User: Here is the target, a metallopeptidase family protein from the PVC group: MTPIWKWMLKVGTDEVAAVLRALPPDVKRRAEVVPIVFEQRPSRALRADGIEADTLGLFLGPSSLDDPGASPLPPQIILFLENIRDASGDDERSFRKEIRKTLLHELGHALGWEEAELAERHLD

And here is the starting minibinder: MSSPRERVKRLLAELEARSEEDGGREFLILFNGKEVTPDSDFSEEELEEIVDFLESRLKRLFGQ

A model of the two together, with the target as the first chain:
Amino acid sequence: MTPIWKWMLKVGTDEVAAVLRALPPDVKRRAEVVPIVFEQRPSRALRADGIEADTLGLFLGPSSLDDPGASPLPPQIILFLENIRDASGDDERSFRKEIRKTLLHELGHALGWEEAELAERHLD
Amino acid sequence: MSSPRERVKRLLAELEARSEEDGGREFLILFNGKEVTPDSDFSEEELEEIVDFLESRLKRLFGQ
């Protein structure tokens, strides 16, 4: 594990904890059961499925509003930290903001929120 | 028949070994804001959910 990757994981872990802690209790309870994975970049399997190489984050599986039978996959969120870093400014504060923005966007999909609802809740 | 904790241990070890063989890609998994490791303090119910997730991840990445 390289020093820069270890740093990205630490920052990502801290930001996930901060986002979850800030959610209203009912929302937090629903978000906590969704696994969050940090990966460097989209895997070969995801790329074969049509996911773009520069994708920042991804939600896989049914949202909490969907019929469980609509997808056989357990829900998960994937954050591609190298891509998030590339999309952010040169400083740690910019990287933290981009992680938070990406995470909240994917949480919105997991919870079944529209883009307008995300903005209204200050979660975009 | 093994406990959910023992199953998490085995699934994590397999996932790490196969990811190492597949170009040495690295990852970290959080559940309920906490890192999923062989020794992580999760309830049995949480461990059952983590098992389901890990099995799905192995299938998605490596086609089992």
């Amino acid at each position: 594990m390289t020093p820069i990757w270890k740093w990205m994981l630490k920052v990502g872990t801290d930001e996930v904890a901060a986002v979850l802690r800030a959610l209203p209790p009912d929302v937090k309870r629903r978000a906590e059961v969704v696994p969050i994975v940090f990966e460097q970049r989209p895997s070969r399997a995801l790329r074969a499925d049509g996911i773009e190489a520069d994708t920042l984050g991804l939600f896989l599986g049914p949202s909490s509003l969907d019929d469980p039978g609509a997808s056989p996959l357990p829900p998960q969120i994937i954050l591609f930290l190298e891509n998030i870093r590339d999309a952010s400014g040169d400083d740690e504060r910019s990287f933290r903001k981009e992680i938070r923005k990406t995470l909240l966007h994917e949480l919105g999909h997991a919870l079944g929120w529209e883009e307008a609802e995300l903005a209204e809740r200050h979660l975009d | 028949m093994s406990s959910p904790r023992e199953r998490v241990k085995r699934l994590l070890a397999e996932l790490e070994a196969r990811s190492e063989e597949d170009g040495g890609r690295e990852f970290l998994i959080l559940f309920n804001g906490k890192e999923v490791t062989p020794d992580s303090d999760f309830s049995e119910e949480e461990l059952e959910e983590i098992v389901d997730f890990l099995e799905s991840r192995l299938k998605r990445l490596f086609g089992q």

Where do they meet?

Model: A binder strand pairs with the backbone of target Ile36 and Phe38, while the binder's second helix lies against target Pro35, Val37 and Pro74. All structures and binding changes here are computed predictions, unconfirmed by measurement.

User: With this binder as the reference, how does the first trial fare: leucine 30 to glutamine, phenylalanine 31 to histidine and glutamate 49 to methionine?

Model: Predicted binding is much weaker. Gln30 hydrogen-bonds to target Thr13 but loses Val16, and His31 only grazes target Val33 and Pro35. Met49 reaches target Val33, apparently too little to offset the lost hydrophobic packing.

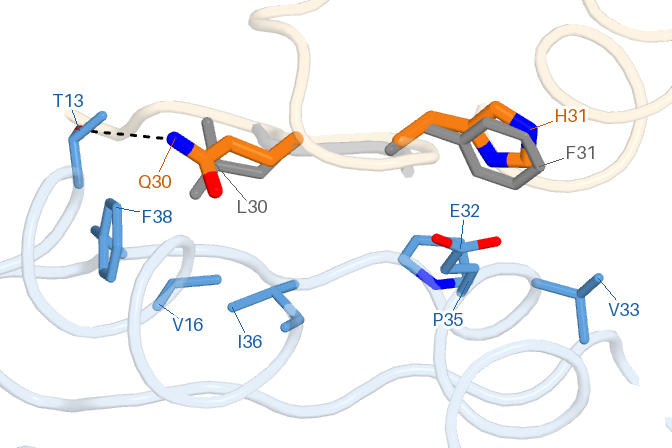
Leucine 30 to glutamine and phenylalanine 31 to histidine (old gray, new orange) near target Thr13, Val16 and Pro35 (blue). These views use one predicted model apiece and draw its polar contacts as dashes; a bond that most other predictions lack is treated as absent in the text.

User: Phenylalanine 27 to leucine and phenylalanine 31 to leucine?

Model: Far inferior by the score. Position 27 stays peripheral and Leu31 still meets target Val33 and Pro35, so the contacts don't explain the drop.

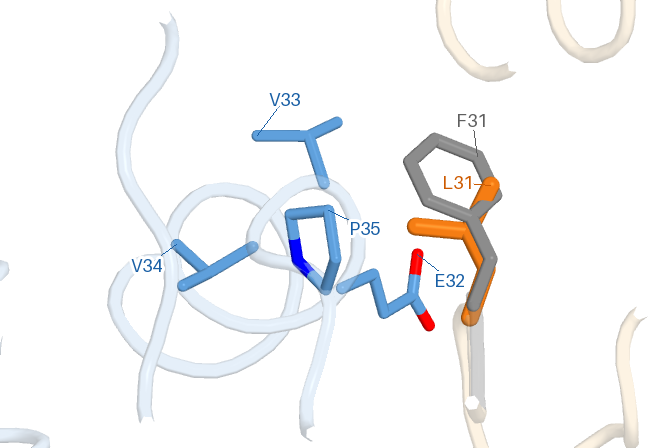
Phenylalanine 31 to leucine beside target Val33 and Pro35.

User: Isoleucine 29 to glutamate, leucine 30 to phenylalanine and phenylalanine 53 to methionine?

Model: These are expected to hurt badly, and no reliable complex emerges. The original residues cover target Val16, Pro35, Val37 and Phe38, a nonpolar surface that may resist added charge or bulk.

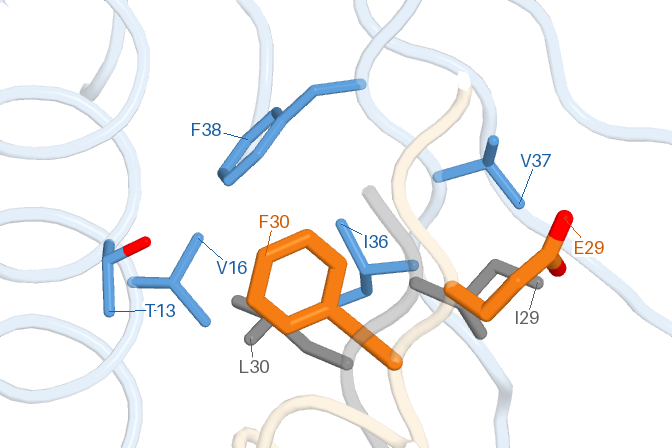
Leucine 30 to phenylalanine and isoleucine 29 to glutamate, overlaid on the reference pose near target Val16 and Val37.

User: Arginine 25 to lysine, glutamate 26 to aspartate and phenylalanine 53 to threonine?

Model: Predicted binding is weaker. Lys25 lacks the salt bridge to target Glu39, the shorter Asp26 loses hydrogen bonds to target Met1 and Trp5, and Thr53 releases target Val37 and Gln76.

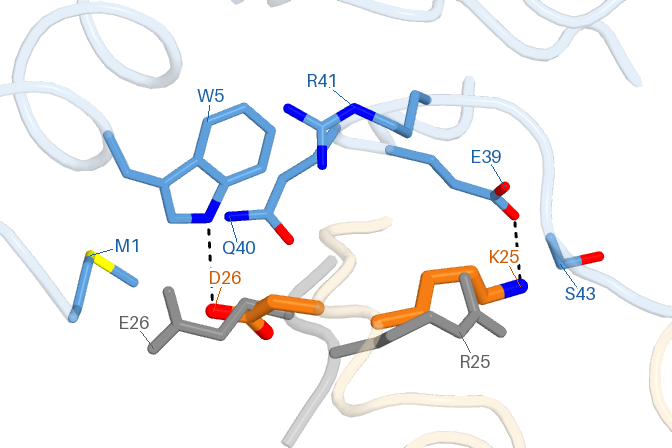
Glutamate 26 to aspartate and arginine 25 to lysine near target Met1, Trp5 and Glu39.

User: Isoleucine 29 to threonine, phenylalanine 31 to valine and asparagine 32 to glutamate?

Model: This trial is inferior by the score. Position 32 keeps its contacts, but the smaller Thr29 and Val31 lose packing against target Val37 and Val33, respectively.

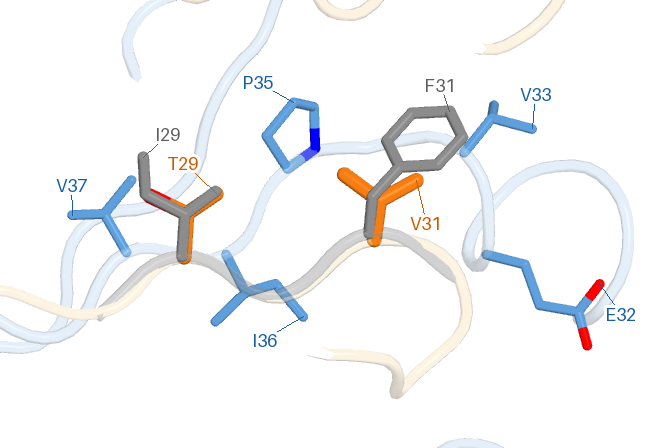
Phenylalanine 31 to valine and isoleucine 29 to threonine beside target Val33 and Val37.

User: Leucine 28 to glutamine and glycine 33 to glutamate?

Model: Predicted binding is stronger, making this the reference. Gln28 trades packing on target Phe38 for a hydrogen bond to Thr13, keeping the strand pairing. Glu33 supplies a side chain that rests on target Ala17 and Leu20 and forms a salt bridge with Lys28. Either substitution could be responsible, and the gain comes despite binder Arg25 losing its salt bridge.

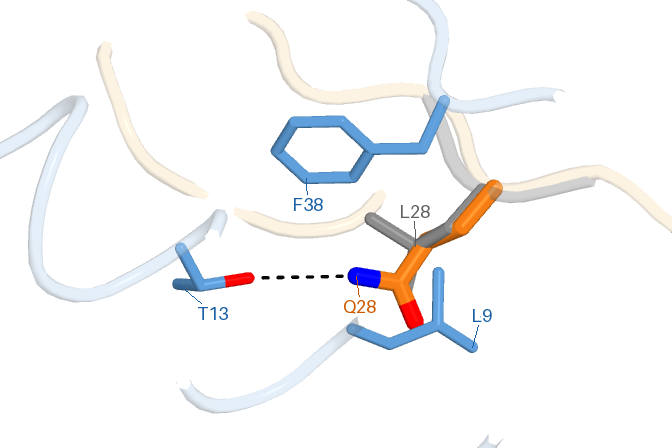
Leucine 28 to glutamine among target Leu9, Thr13 and Phe38.

User: Isoleucine 29 to methionine, leucine 30 to tyrosine and serine 56 to threonine?

Model: Far inferior by the score, with the binder's placement uncertain. An aromatic ring may fit poorly where Leu30 meets target Thr13, Val16 and Phe38, though the other substitutions could contribute.

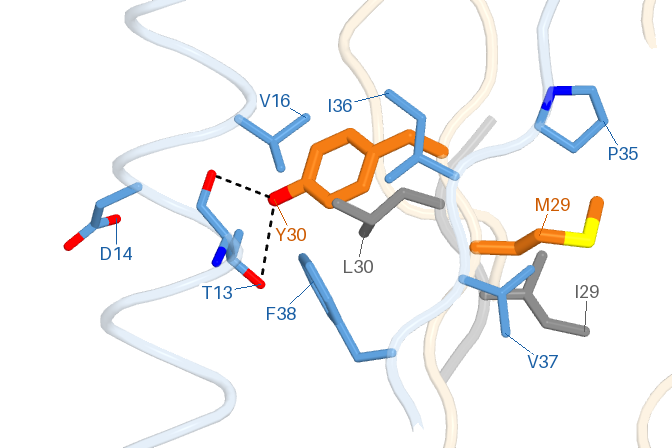
Leucine 30 to tyrosine and isoleucine 29 to methionine near target Val16, Val37 and Phe38.

User: Glutamine 28 to isoleucine, asparagine 32 to methionine and arginine 57 to asparagine?

Model: Predicted binding weakens sharply. Ile28 cannot hydrogen-bond to target Thr13, and the short, neutral Asn57 loses target Val37 and the salt bridge to Glu39. Extra packing from Ile28 and Met32 does not appear to compensate.

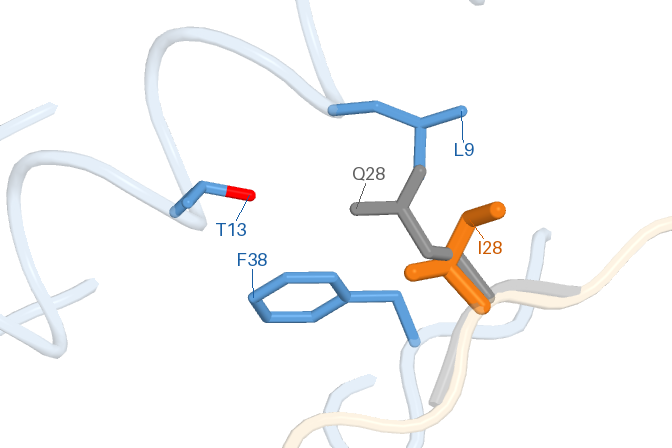
Glutamine 28 to isoleucine among target Leu9, Thr13 and Phe38.

User: Arginine 25 to glutamate, leucine 30 to valine and leucine 61 to arginine?

Model: Together they are expected to hurt greatly. Glu25 loses hydrogen bonds to the target backbone, and Val30 falls short of target Thr13 and Val16. Arg61 exchanges packing on target Leu46 for a salt bridge with Glu39.

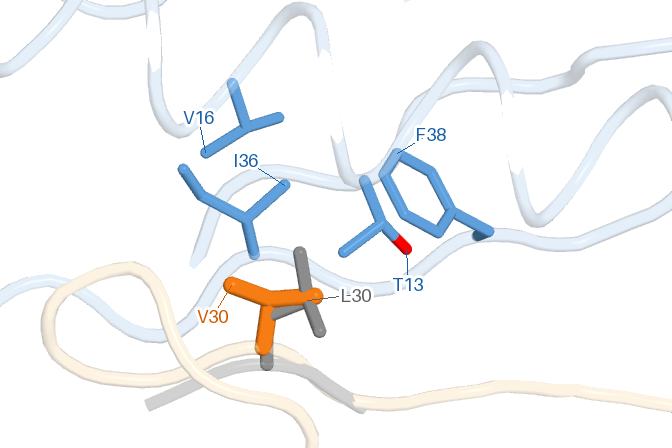
Leucine 30 to valine near target Thr13, Val16 and Phe38.

User: Aspartate 22 to tryptophan, leucine 30 to valine and asparagine 32 to arginine?

Model: The result is inferior by the score. Trp22 gains packing and backbone hydrogen bonds but gives up the salt bridge to target Arg44, while Arg32 forms one with target Glu32. Val30 again misses target Thr13 and Val16, suggesting that leucine's reach matters.

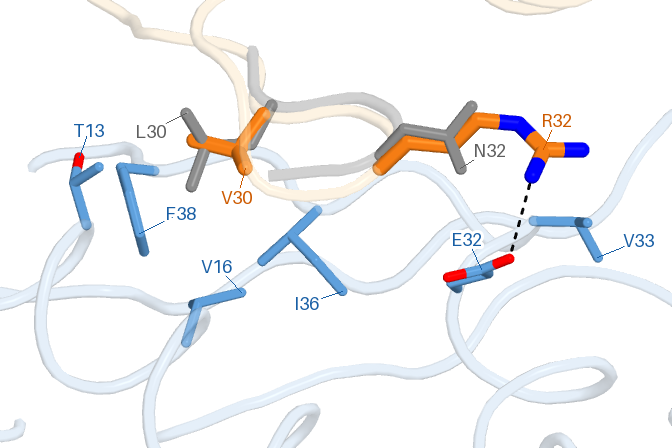
Leucine 30 to valine and asparagine 32 to arginine near target Val16 and Glu32.

User: Phenylalanine 27 to leucine, serine 56 to threonine and arginine 60 to serine?

Model: Predicted binding is far weaker. In the reference, Ser56 touches target Pro74 and Arg60 lies on target Leu60. The variant has no dependable pose, leaving the cause unclear.

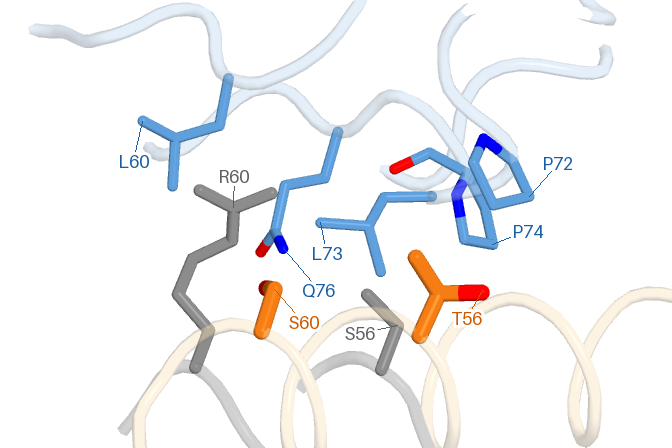
Arginine 60 to serine and serine 56 to threonine, overlaid on the reference pose near target Leu60 and Pro74.

User: Phenylalanine 27 to isoleucine and phenylalanine 53 to leucine?

Model: This pair is expected to hurt. Ile27 gains contact with target Glu39, but Leu53 no longer spans to target Val37. Nearby loop contacts also shift, so neither substitution can be singled out.

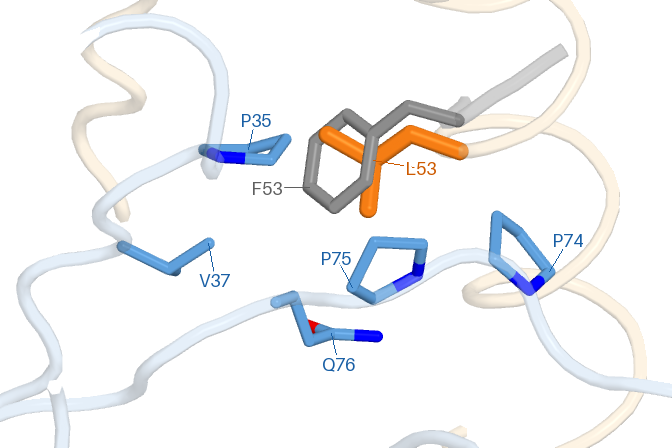
Phenylalanine 53 to leucine near target Pro35, Val37 and Gln76.

User: Aspartate 22 to tryptophan, glutamate 26 to alanine and serine 56 to leucine?

Model: By the score it is far inferior, and the binder cannot be placed reliably. Alanine probably forfeits Glu26's packing on target Met1 and Trp5, tryptophan removes the charge facing target Arg44, and leucine may crowd target Pro74.

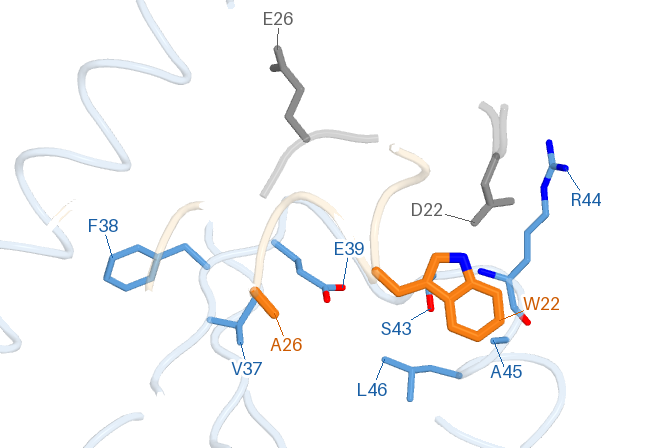
Glutamate 26 to alanine and aspartate 22 to tryptophan, overlaid on the reference pose near target Glu39 and Arg44.

User: Glycine 23 to aspartate, arginine 25 to glutamine and phenylalanine 31 to tyrosine?

Model: This is superior by the score and becomes the reference. Asp23 and neighboring Asp22 gain hydrogen bonds to target Arg44. Gln25 keeps a bond to the backbone of target Arg41, and Tyr31 preserves ring packing on target Val33 and Pro35. Firmer anchoring of the loop may explain the gain, though no substitution is isolated.

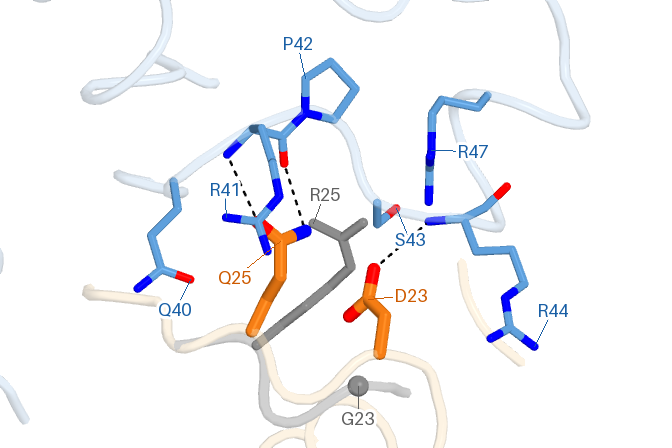
Arginine 25 to glutamine and glycine 23 to aspartate beside target Arg41 and Arg44.

User: Glutamate 26 to aspartate and tyrosine 31 to glutamate?

Model: Predicted binding is much weaker, with no trustworthy arrangement of the chains. Asp26 may be too short for target Met1 and Trp5, while Glu31 would put a charge against nonpolar target Val33 and Pro35.

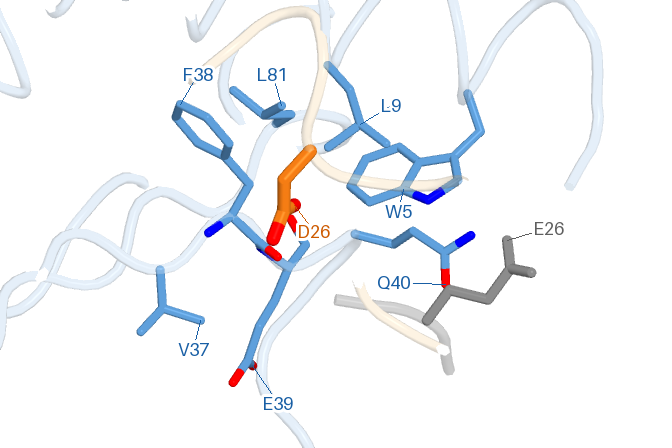
Glutamate 26 to aspartate, overlaid on the reference pose near target Trp5 and Gln40.

User: Aspartate 39 to glutamate and phenylalanine 53 to histidine?

Model: Predicted binding is about unchanged, so the reference stays. Binder position 39 makes no lasting contact either way. His53 loses target Val37 but keeps Pro35 and Gln76, much as leucine does, so a flat ring may matter more than that particular contact.

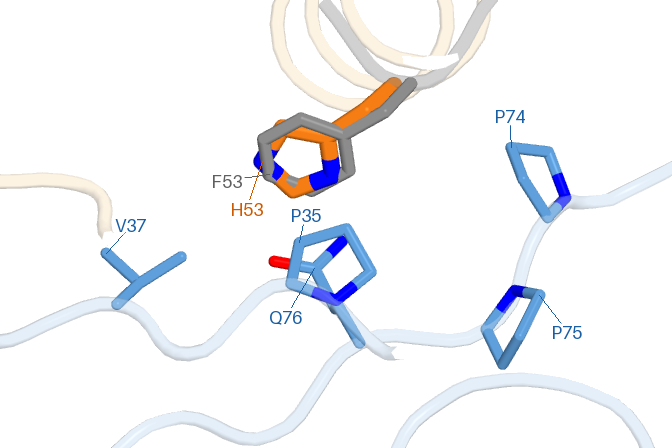
Phenylalanine 53 to histidine near target Pro35, Val37 and Gln76.

User: Which design is best overall?

Model: The one carrying glycine 23 to aspartate, arginine 25 to glutamine, leucine 28 to glutamine, phenylalanine 31 to tyrosine and glycine 33 to glutamate. Its interface is confidently modelled, and its predicted binding is stronger than the starting design's.

Its sequence is: MSSPRERVKRLLAELEARSEEDDGQEFQILYNEKEVTPDSDFSEEELEEIVDFLESRLKRLFGQ

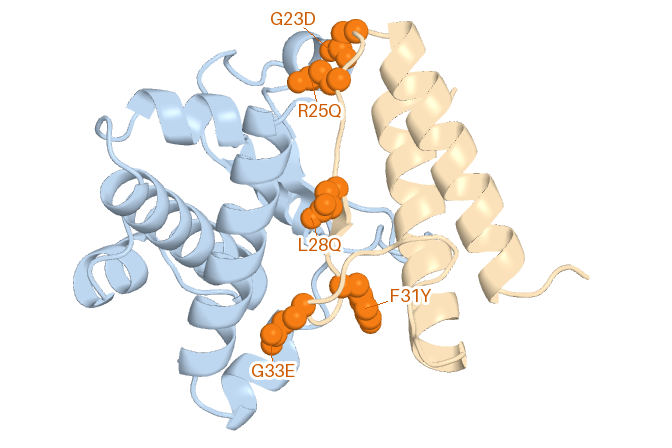
The final complex, with the target pale blue, the binder pale orange and substituted side chains as orange spheres.

User: What does this target want from a binder?

Model: The predictions favor a strand paired with target Ile36 and Phe38. Along it, they favor Gln28 for target Thr13, Ile29 for target Val37, Leu30 for target Val16 and Phe38, and then phenylalanine or tyrosine at 31 over target Val33 and Pro35.

Flanking the strand, they favor acidic residues: Asp22 and Asp23 by target Arg44, Glu26 against target Met1 and Trp5, and Glu33 by target Lys28. On the helix, they favor a flat ring at 53, a small Ser56, Arg57 opposite target Glu39, and packing from Arg60 and Leu61.

They disfavor shortening position 26, making 29 polar, putting a smaller, polar or aromatic residue at 30, and removing the six-membered ring at 31. Phe27 also seems worth keeping despite its slight contact. Because the substitutions come in groups, each single-position preference remains an inference.